The target is the stress-response A/B barrel domain-containing protein from Serpula lacrymans var. lacrymans.

Target sequence: MTIHHIVLYKLLPEATEENLESIKNEVRLLGVKIPQIKEVKVGHSIFNPLGQGFDDGVIFVFDNEDDLNAYRVHEAHISYQQFSGPYLKDKLIFDIEVDD

Starting nanobody (VHH) binder, numbered sequentially rather than by an antibody scheme: QVQLQESGGGLVQAGGSLRLSCAASGTISSDDIMGWYRQAPGKERELVAGITSSGTAVYADSVKGRFTISRDNAKNTVYLQMNSLKPEDTAVYYCAVWENRGGSYSRNPSYWGQGTQVTVSS

Computed backbone of the complex, before any changes:
Amino acid sequence: MTIHHIVLYKLLPEATEENLESIKNEVRLLGVKIPQIKEVKVGHSIFNPLGQGFDDGVIFVFDNEDDLNAYRVHEAHISYQQFSGPYLKDKLIFDIEVDD
Amino acid sequence: QVQLQESGGGLVQAGGSLRLSCAASGTISSDDIMGWYRQAPGKERELVAGITSSGTAVYADSVKGRFTISRDNAKNTVYLQMNSLKPEDTAVYYCAVWENRGGSYSRNPSYWGQGTQVTVSS
């Protein structure tokens, strides 16, 4: 059983592709820095007519909810939020439990 | 298969500097993350630093401000400049690679080097 922490975001109009790639690099390194993160999935969005205007997203995988909760308060995660926040118009967070 | 070869370890006095190098043989993707772990006697192996191909880096709190990680993508080589060394930095230092598997990165590195000893005397 794992938890898939799904984060979709909308970028502000002034955010560039370079800004987006910097955000993705920070996310990749969260997986290195924060031991509670089991796996990070970072890719590129593809067109979806039902996408509701979200520009991109990332997935974090945790072994359990306690690890997810530890991640939420981790200093590296908080620093990442401060780094990325100026580029984001909106975020959707959706967590699912997967039997794997 | 990737093989990692560390170099640059040795004996140094406290306050001194060392530069570690790790060359990767085999196929390294530009999306792979490279980095360093260390293991002191009787302790768990711990992260020191990691770096993406674009140069974005993270550091363990214990080394921040003293160590600098860098990467030469053309040579598939990662470096660790270690300044202001302390006896607490004494450890075997391991090169590590987190493989990009279709956009996915596991928390545990995919490949490890053999390790190089760093000994900091007081």
């Amino acid at each position: 059983m794992t938890i898939h922490h799904i984060v979709l975001y909308k970028l502000l109009p002034e955010a560039t592709e370079e800004n987006l790639e910097s955000i993705k690099n920070e996310v990749r390194l969260l997986g290195v820095k924060i031991p509670q993160i089991k796996e990070v999935k970072v890719g590129h969005s593809i067109f979806n007519p039902l996408g509701q205007g979200f520009d991109d997203g990332v997935i974090f995988v945790f072994d359990n909810e306690d690890d997810l909760n530890a991640y939420r308060v981790h200093e590296a995660h908080i620093s990442y939020q401060q780094f990325s926040g100026p580029y984001l118009k909106d975020k959707l967070i959706f967590d699912i439990e997967v039997d794997d | 298969q990737v093989q990692l070869q560390e170099s640059g370890g040795g004996l140094v006095q406290a306050g001194g500097s060392l530069r570690l190098s790790c060359a990767a043989s085999g196929t390294i993707s530009s999306d792979d993350i490279m980095g360093w772990y260390r293991q002191a006697p009787g302790k768990e192996r711990e992260l020191v630093a990691g770096i993406t191909s674009s140069g974005t880096a993270v550091y363990a709190d214990s080394v921040k401000g003293r160590f600098t990680i860098s990467r030469d993508n053309a040579k598939n080589t990662v470096y660790l400049q270690m300044n202001s060394l302390k006896p607490e930095d004494t450890a075997v230092y391991y090169c590590a690679v987190w493989e990009n598997r279709g956009g996915s990165y596991s928390r545990n590195p995919s490949y490890w080097g053999q390790g190089t000893q760093v000994t900091v005397s007081s």

All structures and outcomes described here are computed predictions of the binding interface, not measurements.

The first candidate carries S106→R + R107→M in the binder's CDR3. S106 only grazes target K38 and E39. R107 lies against target I37 and K38, hydrogen-bonds to the backbones of P35 and K38, and forms a salt bridge with D63. The pair is predicted to be strongly deleterious. No reliable pose emerges, so the cause is uncertain, although methionine cannot supply arginine's charge. The starting design remains the baseline.

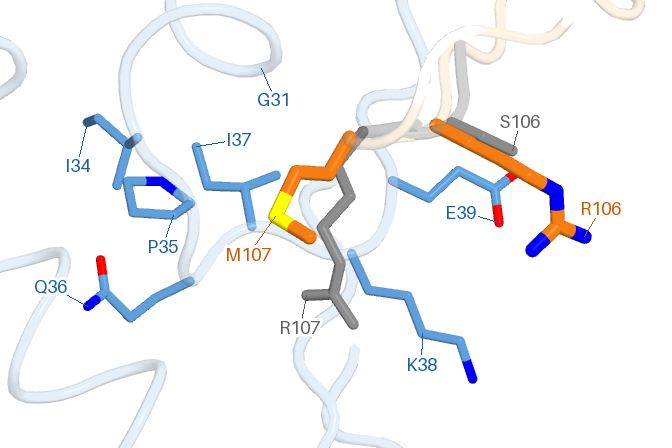
S106→R + R107→M near target P35, I37, K38 and E39, with old side chains gray, new ones orange and target residues blue. The close-ups each come from a single predicted structure, whose polar contacts are dashed; some don't hold up in repeat predictions, and the text doesn't count them.

The next candidate is T56→R + R107→Q. T56, in CDR2, rests on N25 and L29 of a target helix, while R107 pairs with target D63. This candidate outperforms the baseline in silico and replaces it. R56 meets target E26 and F83 and forms a salt bridge with E26. Q107 loses the D63 pairing but keeps the backbone bond to target K38 and adds a hydrogen bond to the backbone of G31. The new charge pair may drive the gain, though neither edit is tested alone.

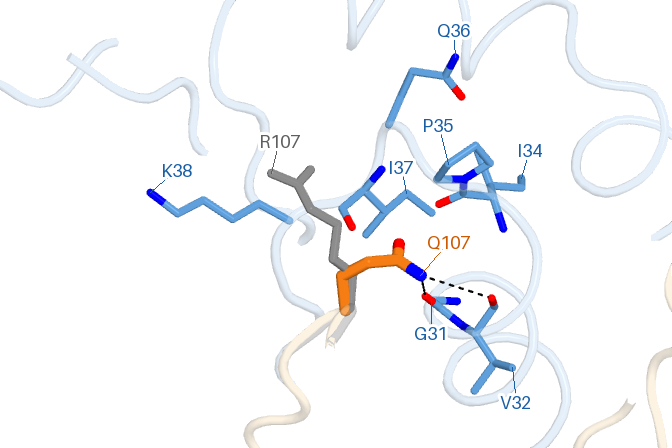
R107→Q beside target G31, P35, I37 and K38.

T52→L alters a CDR2 residue that also sits against target N25 and L29. The edit is predicted to be beneficial and joins the baseline. Leucine touches the same residues, and the gain comes despite losses nearby, including the hydrogen bond from binder S54 to target N25. A larger, nonpolar side chain probably covers the hydrophobic L29 better than threonine does.

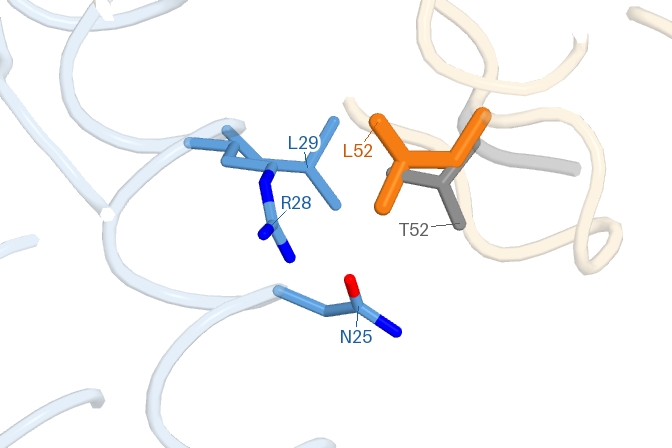
T52→L with target N25, R28 and L29.

In L52→I + G103→D, the leucine facing target N25 and L29 becomes its isomer, and a CDR3 glycine that bonds backbone to backbone with target V42 acquires a side chain. The candidate is expected to be a weaker binder and is set aside. Those contacts all persist, and D103 also touches target G43, so lost contacts do not explain the result. Isoleucine's branching may fit less well, or the loop may need glycine's flexibility.

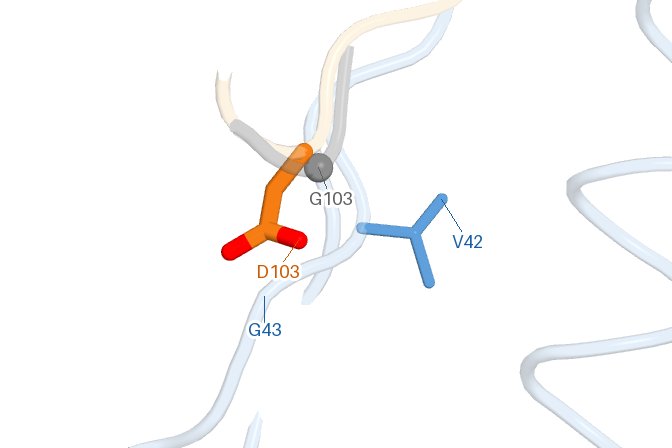
G103→D next to target V42 and G43.

S106→Y + Q107→V changes neighbors in CDR3. S106 skims target K38 and E39, while Q107 now lies along P35, I37 and K38. The candidate underperforms by a wide margin in silico, and the baseline stands. Y106 leans on target E39, and V107 keeps glutamine's packing partners and its backbone bond to K38. The contacts offer no clear cause, but a bulky ring followed by a short, branched residue may suit this stretch poorly.

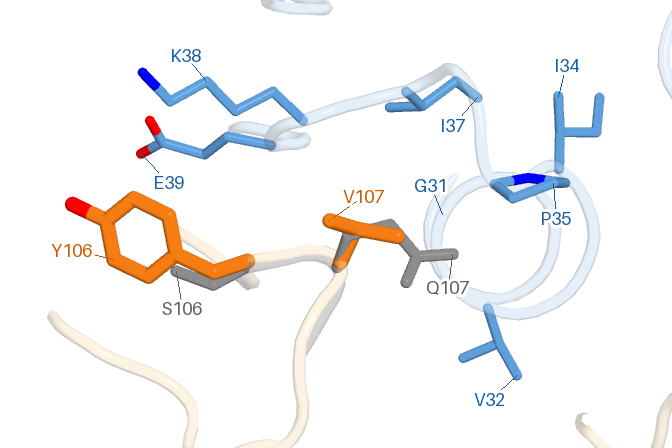
S106→Y + Q107→V alongside target P35, I37, K38 and E39.

N100→S + Q107→R changes a CDR3 residue with no stable target contact and returns arginine to the position facing target P35, I37 and K38. The result is expected to be a stronger binder and becomes the baseline. S100 still has no steady partner. R107 recovers its hydrogen bond to the target P35 backbone and its salt bridge with D63, and binder Y105 gains a hydrogen bond to target R28. Arginine plausibly suits the site because its long stem can pack while its charged tip reaches D63, but an indirect contribution from S100 cannot be excluded.

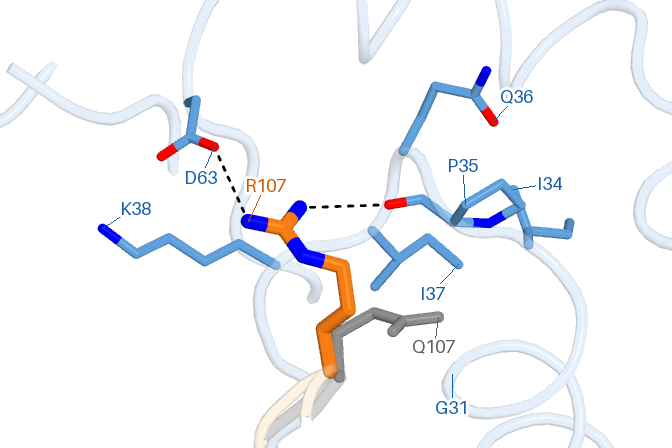
Q107→R with target P35, I37, K38 and D63.

Y59→N + G103→M edits residues that bind through their backbones, Y59 in CDR2 to target K33 and G103 to target V42. Together the edits are predicted to be strongly deleterious, and neither is kept. Both hydrogen bonds survive, and M103 adds packing against target V42 and G43, which leaves the decline unexplained. The tyrosine ring may support the binder's own structure, or a side chain at 103 may strain the loop.

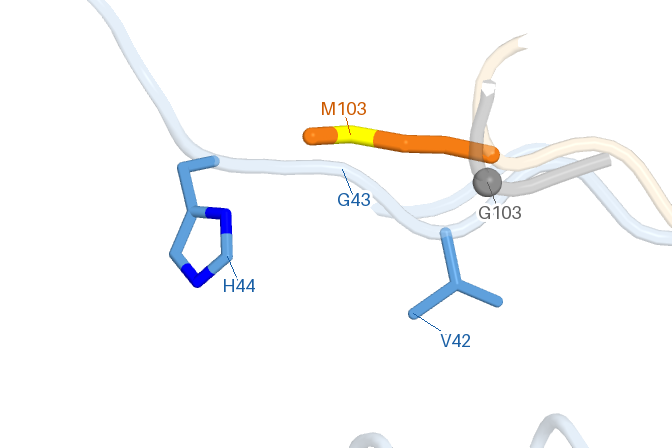
G103→M beside target V42, G43 and H44.

The next pair is V58→H + S104→T. V58, in CDR2, nestles among target L29, V32 and K33, and S104, in CDR3, hydrogen-bonds to target E39. A much weaker binder is expected, so the baseline is unchanged. H58 touches only K33, and T104 trades the bond to E39 for one to target K41, while lying against both. Binder Y59 loses its hydrogen bond to target K33, and framework D61 loses its salt bridge to the same lysine. The larger, more polar histidine may unsettle this largely hydrophobic patch, although the threonine could share the blame.

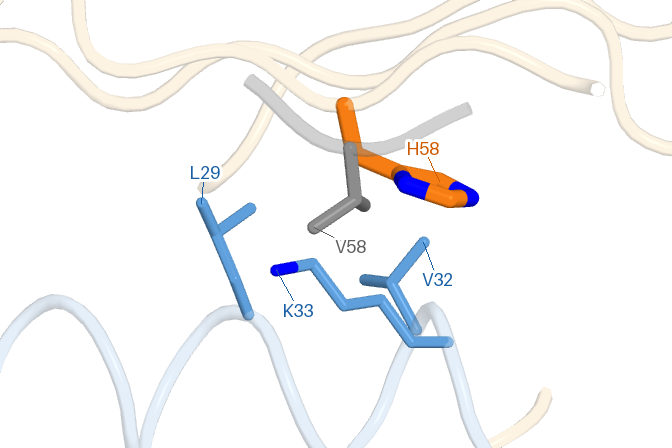
V58→H facing target L29, V32 and K33.

Y59→Q + Y105→L replaces two tyrosines. Y59 makes the backbone bond to target K33. Y105, in CDR3, lies against target R28 and V40, hydrogen-bonds to R28 and pairs its backbone with that of V40. In silico the candidate underperforms, and it is dropped. Both backbone bonds remain, and leucine keeps the packing partners but loses the hydrogen bond to R28, which now forms a salt bridge with binder D31. Tyrosine's polar ring may be missed, though the edit at 59 confounds the comparison.

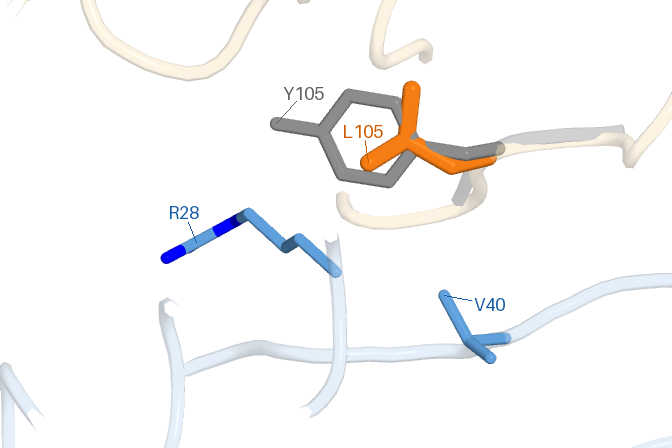
Y105→L with target R28 and V40.

Y105→M changes only that tyrosine against target R28 and V40. It is predicted to be deleterious and is not adopted. Methionine retains the backbone bond and still touches R28, but gives up the hydrogen bond to R28 and the packing against V40. Binder D31 again pairs with R28, while binder V58 and R107 lose packing against target V32 and P35, respectively. A flexible, nonpolar chain apparently cannot stand in for a flat ring bearing a hydroxyl.

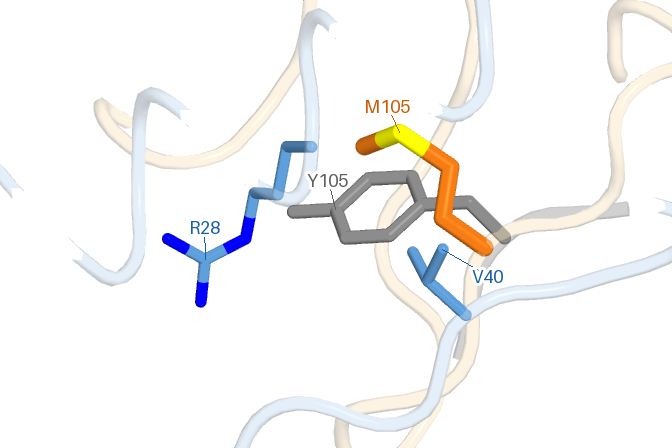
Y105→M with target R28 and V40.

G103→A + Y105→N edits the residues whose backbones pair with V42 and V40 of the target strand. This candidate underperforms severely in silico and is discarded. Both backbone bonds disappear: A103 now touches target E39, and N105 hydrogen-bonds to the backbone of K38. Binder D31 also comes close to the like-charged target E21. The loop seems to slip along the strand, perhaps because it lacks both the glycine's freedom and the ring's anchoring.

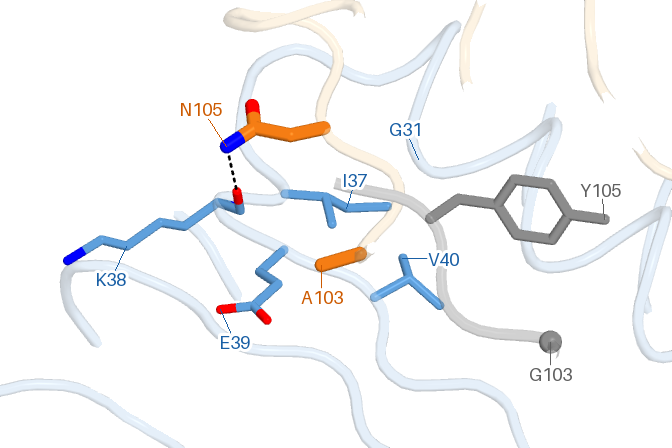
G103→A + Y105→N near target K38, E39 and V40, with the old binder laid onto the new pose.

A57→L enlarges a CDR2 residue that has only glancing contact with target L29. The candidate is expected to be a far weaker binder, and alanine stays. Leucine engages L29 no better, while its binder neighbor V58 loses contact with target V32 and K33. Binder S54 and R56 gain contacts with target N25, and L47 with K33. The extra bulk probably shifts how CDR2 sits on the helix without adding useful packing of its own.

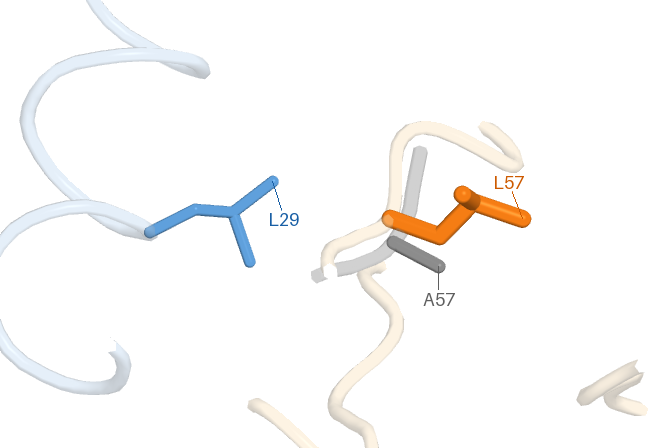
A57→L near target L29.

R56→T + S106→G restores the original residue where arginine pairs with target E26, and removes a side chain that brushes target K38 and E39. The combination is predicted to be deleterious, and the baseline holds. T56 settles back on target N25 and L29 without the salt bridge. G106 stays at the margin, but binder R107 loses its packing against target P35 and I37 while gaining a bond to the I37 backbone. The result fits a useful charge pair at 56, though glycine may also loosen the loop.

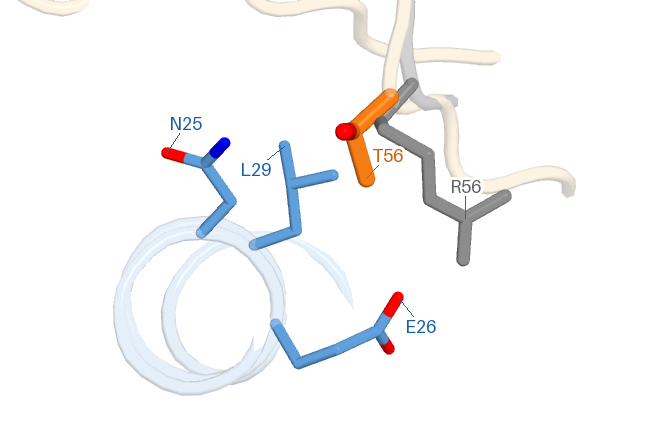
R56→T beside target N25, E26 and L29.

Y105→I puts a β-branched residue in place of the ring that meets target R28 and V40. On its own, this edit is predicted to be strongly deleterious, so tyrosine is retained. Isoleucine keeps the backbone bond to V40 and the contact with R28, but loses the hydrogen bond to R28 and the packing against V40. Methionine shows the same losses at a smaller cost, so branching next to the backbone may carry a further penalty.

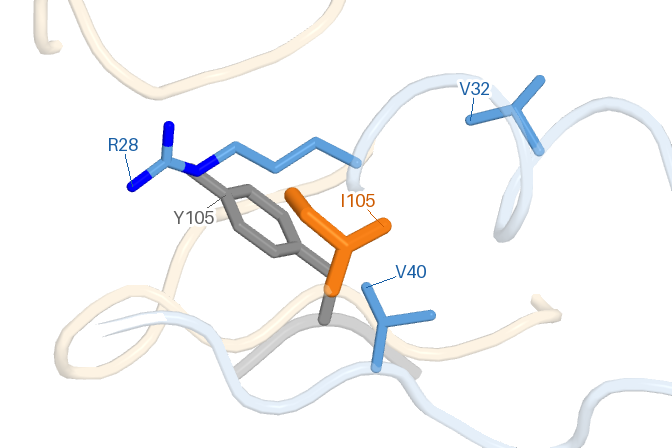
Y105→I with target R28, V32 and V40.

L52→E + S106→D introduces acidic residues where leucine covers target N25 and L29 and serine lies at the edge of K38 and E39. A much weaker binder is expected, and both edits are dropped. The complex cannot be modelled with confidence, so the new contacts are unknown. A charge against the nonpolar L29 could be costly, and D106 might repel target E39.

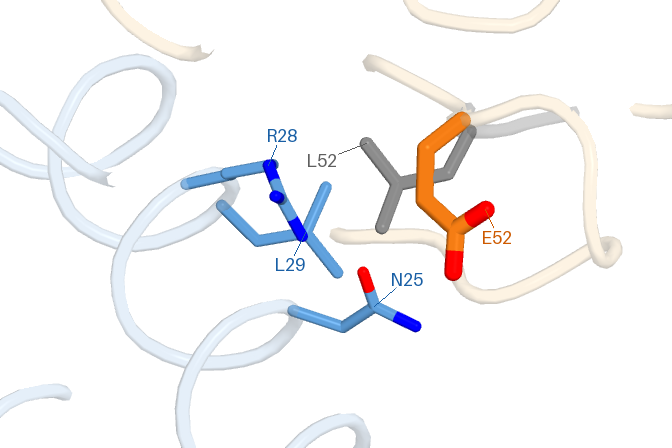
L52→E near target N25, R28 and L29, with the variant laid onto the baseline's pose.

G50→S + R107→Y changes a CDR2 glycine that scarcely reaches target L29 and V32, along with the arginine that spans target P35, I37, K38 and D63. The candidate underperforms heavily in silico and is not carried forward. Again there is no dependable pose. Tyrosine cannot form the salt bridge, and serine might crowd the approach to the helix, but their effects cannot be separated.

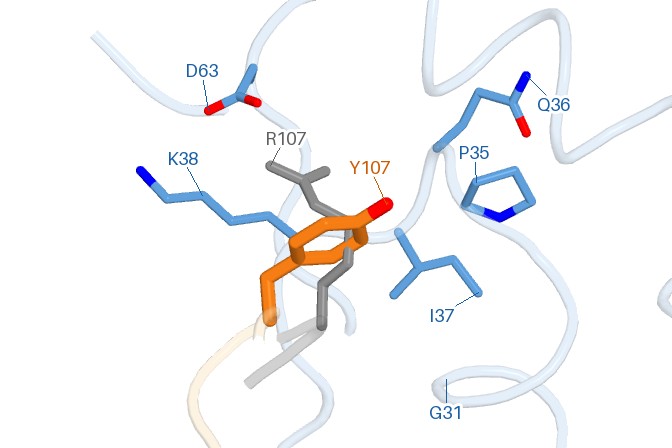
R107→Y near target P35, I37, K38 and D63, with the variant laid onto the baseline's pose.

The best design overall is the baseline carrying T52→L + T56→R + N100→S, with arginine back at 107. It is expected to be a much stronger binder than the starting design, and its interface is predicted with confidence.

Final sequence: QVQLQESGGGLVQAGGSLRLSCAASGTISSDDIMGWYRQAPGKERELVAGILSSGRAVYADSVKGRFTISRDNAKNTVYLQMNSLKPEDTAVYYCAVWESRGGSYSRNPSYWGQGTQVTVSS

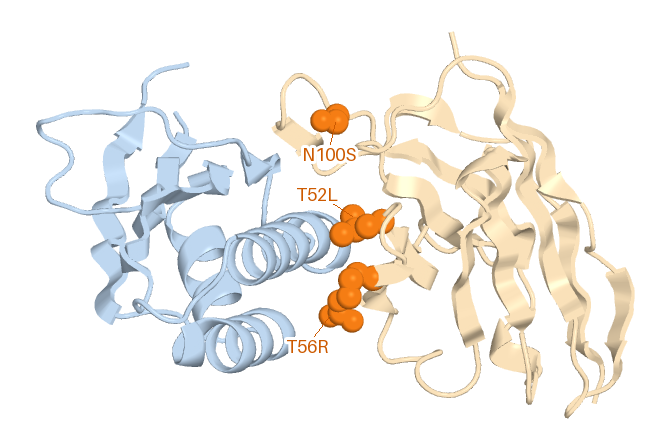
The whole final complex, with the target pale blue, the binder pale orange and the side chains that differ from the start as orange spheres.

The predictions favor a binder that holds both a helix and a strand of this target. At the helix, they favor nonpolar cover for target L29 and V32, supplied by binder L52 and V58 with support from I33, L47 and W98. Complementary charges flank this patch, with binder R56 meeting target E26 and binder D61 meeting target K33. Of the retained edits, only leucine at 52 shows a benefit in isolation, and serine at 100 has no evident interface role.

Along the strand, the favored CDR3 pairs the backbones of G103, Y105 and R107 with target V42, V40 and K38, while binder S104 hydrogen-bonds to target E39. Tyrosine is preferred at 105, where it both packs and hydrogen-bonds with target R28. Arginine at 107 reaches target D63, although glutamine appears tolerable.

The predictions disfavor aliphatic replacements at binder position 105 and leucine at 57. On the less certain evidence of paired edits, they also favor keeping G103 and S106, and avoiding an acid at 52, histidine at 58 and hydrophobic residues at 107. Extra contacts alone are a poor guide, since several candidates add them and still underperform in silico.